Side-chain replacements in a minibinder against an Erythrobacter BLUF domain-containing protein

The target was a BLUF domain-containing protein from Erythrobacter.

Target sequence: MAFTNPVMLQVIYSSKAASQIGPGDVFRIIQQSARNNGKAGLTGFLIYQNGRFFQVLEGEKPPIDDVMRRVERDPRHSAITIISRREIDERAFPAWRMKRLCTQEVPGPLREIAPELEMAPPPIRSAATRFLAALQD

Starting minibinder sequence: QEEFFFSPSDVEEYFEEFIRDLEAALASGNVREIKSALDELQELRDYADDASDDLKRVAKRVEEKYRAQLAKFYKAVKNQ

Here is the predicted structure of the unmutated complex.
């Protein structure tokens, strides 16, 4: 019987790349996120398409709060929207030490753009589907 | 190690931008900016080499296209 397991959080957020950043800034943001969040013991994934970011973070509260503060202060991000923040019993993506699902610029259904998410929990698939649908405007 | 897939055209565009950034950093003479720009370029090359055969070919194509320029950049950094 587990008595003192740490409470894990799952945060889903979206943001826009700031209008003045170049394409290489996208690579920098994604690589820095993967390095920093992986070192902090966070799992999850990130999607980038058409100037928009969608990210799922899983882990302990202090590292997640640090990441969210960093994103909020980063001038390369704007229009940050917290889609979901909730406690979870176990990680949905324990092997994904910040997997990067950088989709192509061509619109398409979730299974073509991010087939790795077909096995994701329904709330996460639904959020990702809505994110991708919103990009097709 | 698992990596995102950036498209070949995206990666080529990133290479060209990072090479321009390195050129600007060298012109500025700021050693910290030069080292940072080189580190970022090296990270992109490593990513492309590891990610897929298509991206490896992009990295080779860019490296050949800018070979003389890149050699000059590395020499300039070594001399600082």

The binding outcomes below were judged from predicted structures, so structures and outcomes alike were computed rather than measured.

The first mutant carried E2N and F4Y. In the binder, loop residue E2 had formed a salt bridge with target K99, and strand residue F4 had rested on target I30, K99 and R100. Predicted engagement of the target intensified, and the mutant became the running best. N2 made no lasting contact and Y4 only grazed target C102, but binder F5 gained contact with target C102, and binder Y14 with target G24. The benefit may therefore have come through other residues settling against the target.

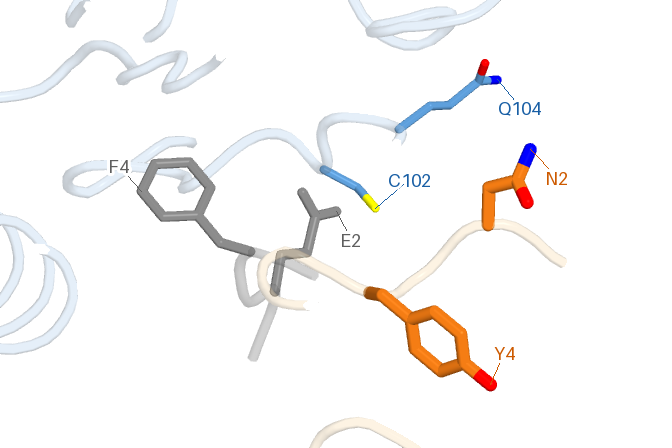
F4Y and E2N near target C102 and Q104, with the old binder laid onto the new pose, old side chains in gray, new ones in orange and target residues in blue. Dashes in these pictures mark polar contacts in a single prediction; the text counts only contacts that most of the models share.

The next mutant combined F6Y in the strand with Y14V in the first helix. Binder F6 had touched target F27 and I30, and binder Y14 had touched target P23, G24 and F27. The complex was predicted to be more stable, and both replacements were kept. Each new residue retained its predecessor's partners, while binder F5 also reached target T103. The smaller valine apparently sufficed for this largely nonpolar patch, although neither replacement was tested alone.

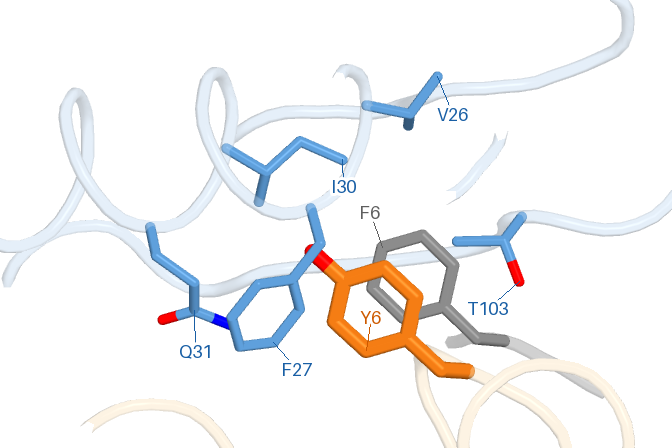
F6Y with target V26, F27, I30, Q31 and T103.

Q1W and E40N replaced a terminal residue that had brushed target P115 and a second-helix glutamate that had lain against target R28 in a salt bridge. The binder's modelled hold loosened greatly, and the running best stood. No reliable pose emerged. Losing the charge opposite the arginine was a plausible cost, but it could not be separated from the effect of the bulky tryptophan.

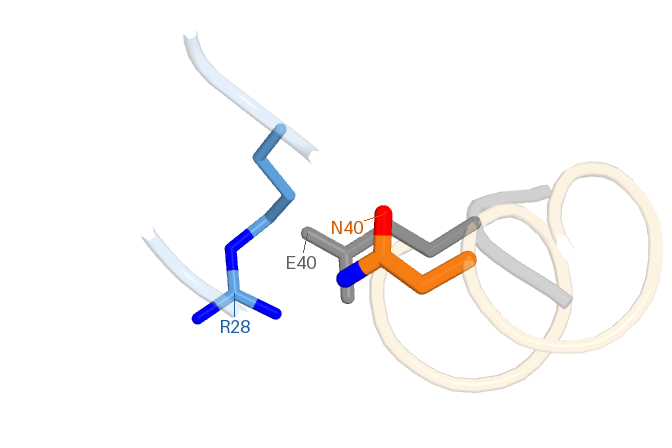
E40N with target R28.

Q1F, E40Q, L44N and Y47L altered those same positions along with two second-helix residues that had leaned on target F27. Against the running best, predicted binding was far worse, and the mutant was dropped. It could not be placed on the target with confidence. The replacements probably weakened both the charge pairing with target R28 and the nonpolar cover over target F27.

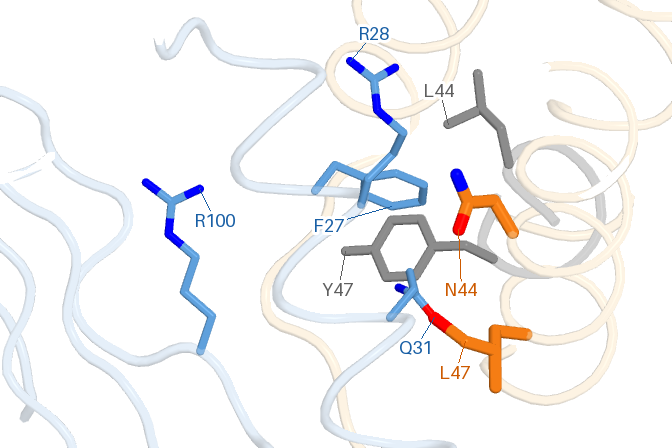
Y47L and L44N with target F27, R28, Q31 and R100.

F5H was made alone. In the binder strand, F5 had nestled among target I30, L46, Y48, R100, L101, C102 and T103, with a backbone hydrogen bond to the last. Predicted engagement waned, and F5 was retained. The binder shifted, leaving H5 in only glancing contact with target T103. In this setting, the smaller, more polar ring seemed a poor substitute for phenylalanine in a largely hydrophobic site.

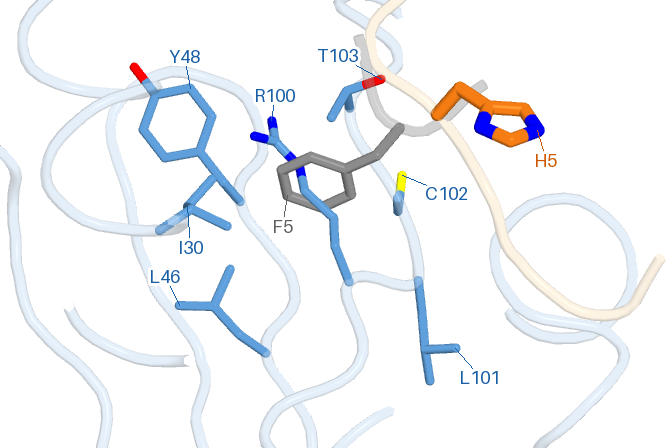
F5H with target I30, L46, Y48, R100, L101, C102 and T103.

The following mutant carried F5L, Y6G, D21P and Y47K. Besides the F5 site, it affected the contacts of binder Y6 with target F27 and I30, of binder Y47 with target F27, and the salt bridge from binder D21 to target R28. The complex was predicted to be much less stable, and nothing was carried forward. No dependable structure was obtained. Removing three aromatic rings, making the strand more flexible and putting proline in a helix could each have contributed.

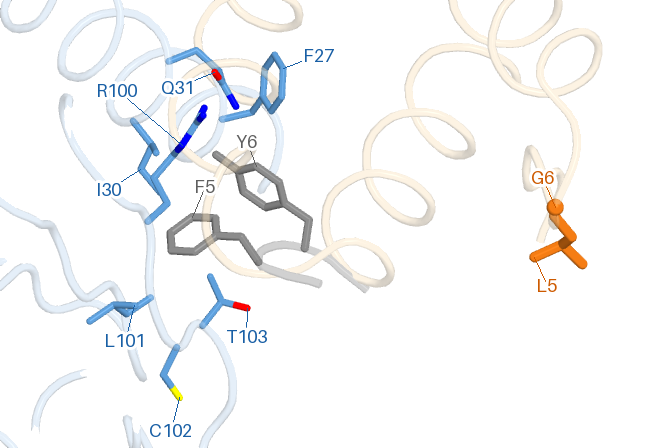
F5L and Y6G, laid onto the earlier design's pose, with target F27, I30, Q31, R100, L101, C102 and T103.

F5I was paired with E43Q, changing the same strand phenylalanine and a second-helix glutamate that had touched target Q31 and formed a salt bridge with target R35. The predicted hold loosened, so the running best remained. The pose was uncertain. Branched isoleucine may have fitted the site less well than a flat ring, and glutamine lacked the charge for the salt bridge.

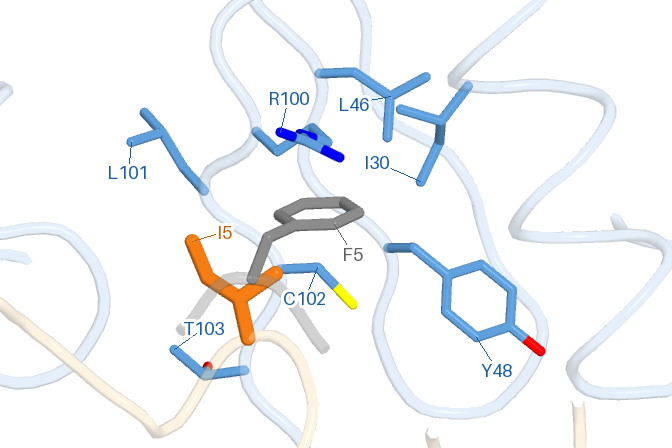
F5I with target I30, L46, Y48, R100, L101, C102 and T103.

F5H and E43L changed the same two residues, one facing the patch around target L101 and the other target Q31 and R35. Computed binding fell far below that of the running best, and the pair was set aside. Without a credible pose, the cause was unclear, although histidine may again have disturbed the packing that phenylalanine had provided.

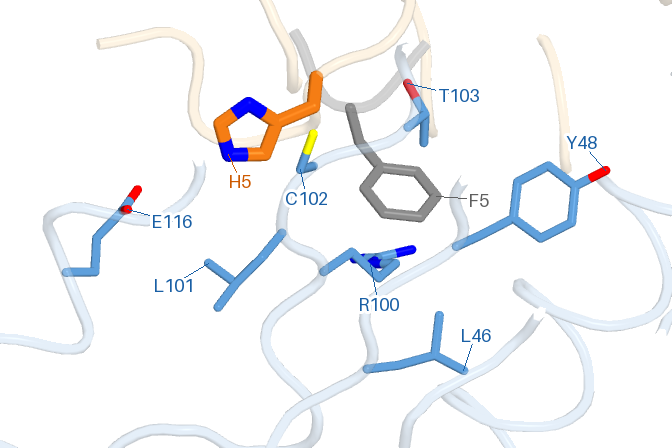
F5H, laid onto the earlier design's pose, with target L46, Y48, R100, L101, C102, T103 and E116.

E43Q and L44I altered neighbours in the second helix, where E43 had met target Q31 and R35, and L44 had met target F27. Modelled engagement weakened, and neither was kept. Both new residues touched target F27, but position 43 lost its former partners, including the salt bridge. Binder E17 no longer lay near the like-charged target D25, yet that relief apparently did not offset the lost contacts or the altered shape at position 44.

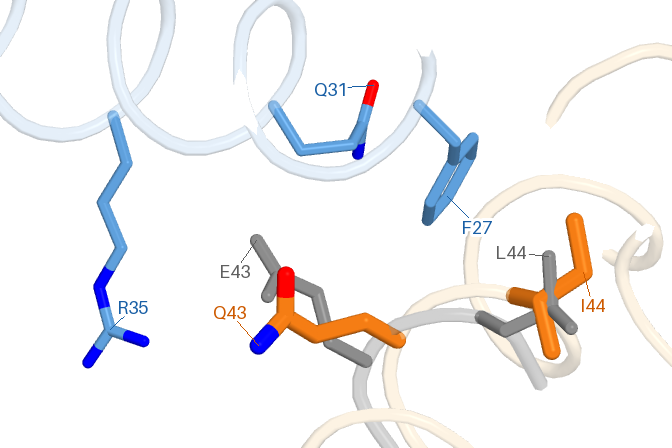
E43Q and L44I with target F27, Q31 and R35.

D10F and D21E lay in the first helix, where D10 had lacked a steady partner and D21 had formed a salt bridge with target R28. The predicted complex became more stable, and this mutant took over as the running best. F10 settled against target P23 and V26, and E21 preserved the salt bridge. Binder F5 lost target L46, and binder E17 lost its own bridge to target R28. The added nonpolar contact was a likely benefit, though the longer acid may also have helped.

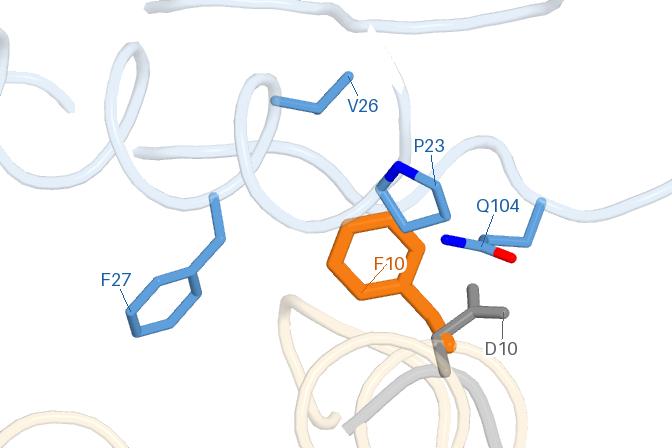
D10F with target P23, V26, F27 and Q104.

F5H was then combined with V14Y. At this stage binder F5 had touched target I30, R100 and L101, and binder V14 had touched target P23, G24 and F27. The expected hold loosened sharply, and the mutant was discarded. No trustworthy pose was available to explain this. Tyrosine had occupied position 14 at the start, so any crowding it caused would have depended on later changes, such as the nearby binder F10.

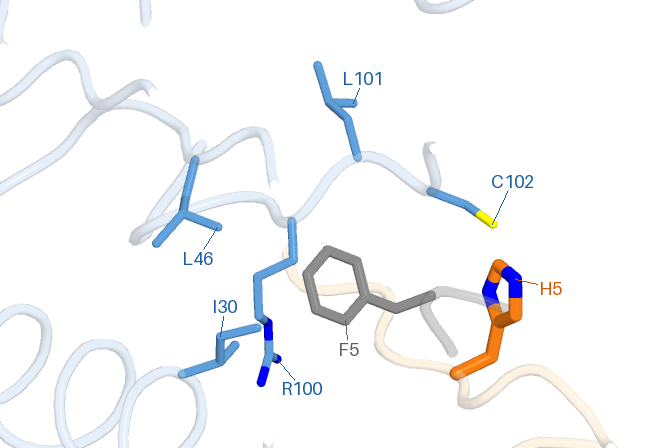
F5H, laid onto the earlier design's pose, with target I30, L46, R100, L101 and C102.

Another mutant joined F5H with L22M, E43L and Y47Q. Binder F5 had rested on target I30, R100 and L101, while binder L22 had made no steady contact. In the second helix, E43 had paired with target R35 and Y47 had lain on target F27. Relative to the running best, predicted binding was far better, and all four replacements were carried forward.

The binder adopted a shifted pose. H5 formed backbone-to-backbone hydrogen bonds with target R100 and C102, touched target L101 and P115, and hydrogen-bonded to target E116. Binder N2 and E3 added hydrogen bonds involving the backbone at target K99 and R100. L43 covered target F27 and Q31, Q47 touched target F27 and hydrogen-bonded to target Q31, and M22 stayed out of contact. Binder Y6, F10 and V14 lost target I30, P23 and G24, respectively. Pairing of the binder strand with the target strand probably outweighed those losses. Because F5H and E43L had fared poorly together earlier, the gain appeared to depend on their combination with Y47Q, L22M or the intervening D10F and D21E.

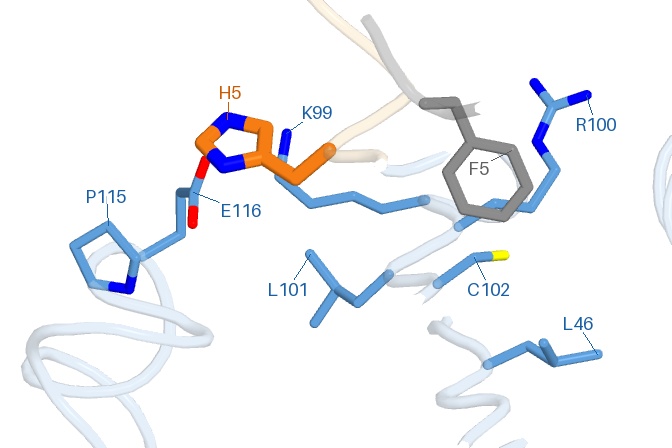
F5H with target L46, K99, R100, L101, C102, P115 and E116.

F10L changed a single first-helix residue, which in the new pose had lain among target F27, Y48, C102 and Q104. Predicted engagement waned steeply, and F10 stayed. The mutant yielded no reliable pose. Since leucine is also hydrophobic, the site probably required the size and flat face of the ring beside the two target aromatics.

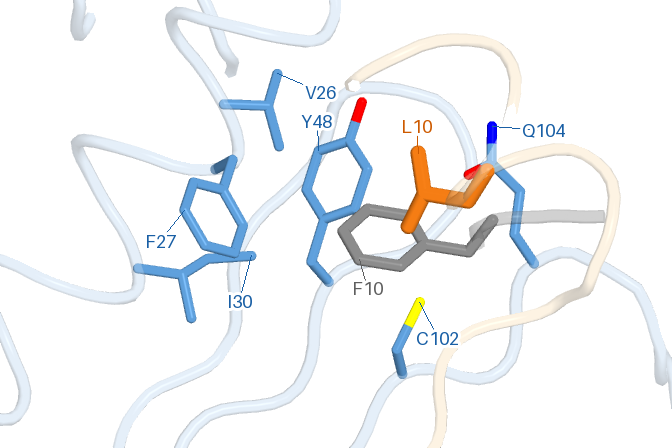
F10L with target V26, F27, I30, Y48, C102 and Q104.

Y6D and V14A came together. Binder Y6 had touched target F27 and C102 and hydrogen-bonded to target Q31, while binder V14 had touched target P23 and F27. The modelled complex was far less stable, and the running best was unchanged. The binder's placement was uncertain. Both replacements removed nonpolar surface near target F27, and aspartate may have added the cost of burying a charge.

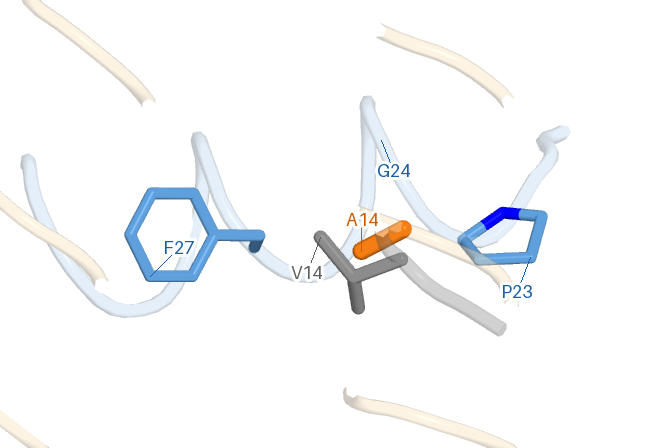
V14A with target P23, G24 and F27.

F10Y and E21L altered the ring lying among target F27, Y48, C102 and Q104, and a glutamate that had paired with target R28 while sitting near the like-charged target D25. The predicted hold loosened markedly, and both were rejected. The pose moved, with Y10 retaining only target F27 and L21 scarcely reaching target R28. Binder E3 lost its hydrogen bond to target K99, and binder E13 lost target P23 and Q104. A poorly accommodated hydroxyl, the missing salt bridge or both may have been responsible.

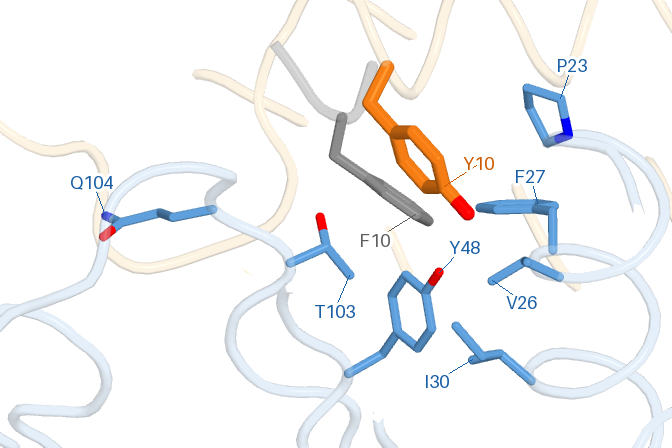
F10Y with target P23, V26, F27, I30, Y48, T103 and Q104.

E17S replaced a first-helix glutamate that had rested against target P23 and G24. The mutant surpassed the running best in predicted binding and succeeded it. S17 kept contact with target P23 and hydrogen-bonded to the backbone of target G24, while binder E33 gained a salt bridge with target R28. A short hydroxyl-bearing side chain seemed to suit this close approach to the start of the target helix.

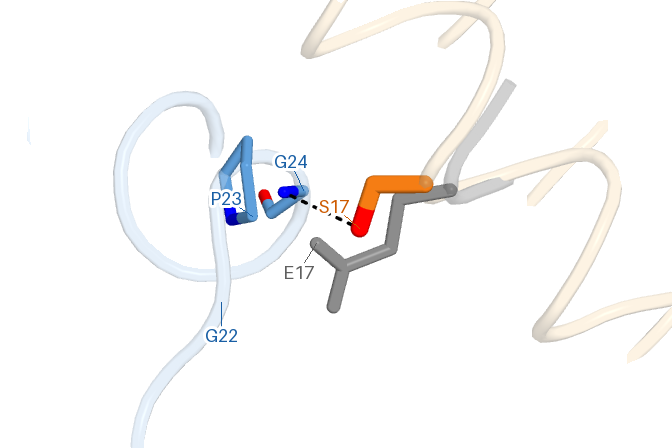
E17S with target G22, P23 and G24.

H5Y was made with A68V. Binder H5 had paired through its backbone with target R100 and C102, touched target L101 and P115, and hydrogen-bonded to target E116. A68, in the third helix, had no steady partner. Predicted engagement persisted about unchanged, and the running best was retained. Y5 kept the backbone pairing and touched target L101 and I113, but lost target P115 and E116. V68 remained out of contact, and binder E33 lost its salt bridge. In this pose, the backbone at position 5 perhaps mattered more than the choice between these rings.

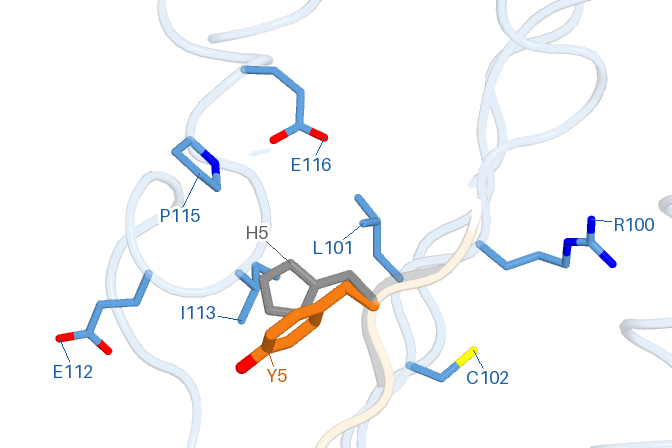
H5Y with target R100, L101, C102, E112, I113, P115 and E116.

The best design overall was the one produced by E17S, and it was predicted to bind far better than the starting minibinder. It carried E2N, F4Y, F5H, F6Y, D10F, Y14V, E17S, D21E, L22M, E43L and Y47Q.

Final sequence: QNEYHYSPSFVEEVFESFIREMEAALASGNVREIKSALDELQLLRDQADDASDDLKRVAKRVEEKYRAQLAKFYKAVKNQ

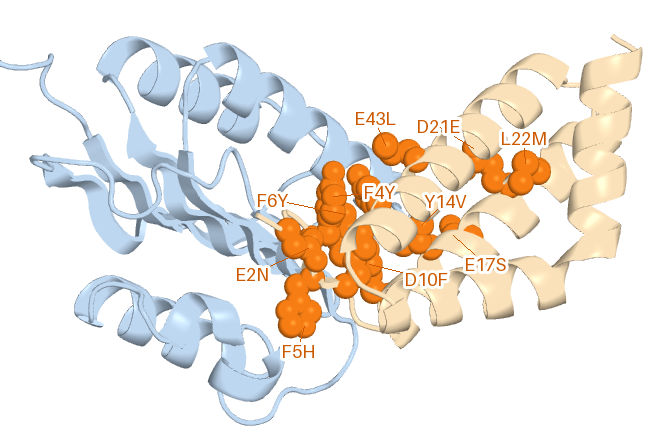
The whole final complex, with the target in pale blue, the binder in pale orange and side chains that differ from the start as orange spheres.

Overall, the predictions favored a binder whose residues 2 to 7 ran alongside target K99 to T103, with backbone pairing from positions 3, 5 and 7. Histidine and tyrosine served about equally at position 5 once that pairing was present, whereas phenylalanine had been preferred in the earlier pose. Around target F27, they favored a nonpolar cluster of binder F10, V14, F18, L43 and L44, with the clearest evidence for phenylalanine at position 10. At its edges, the preferred design used binder Y6 and Q47 to hydrogen-bond to target Q31, a small serine at position 17 to reach the backbone of target G24, and acidic residues at positions 21, 33 and 40 around target R28.

The predictions disfavored exchanging the ring at position 10 for leucine. They also disfavored mutants that added a hydroxyl there, stripped bulk from positions 6 and 14 together, put proline in the first helix or removed the acid at position 21 or 40, although those changes were tested only in combinations.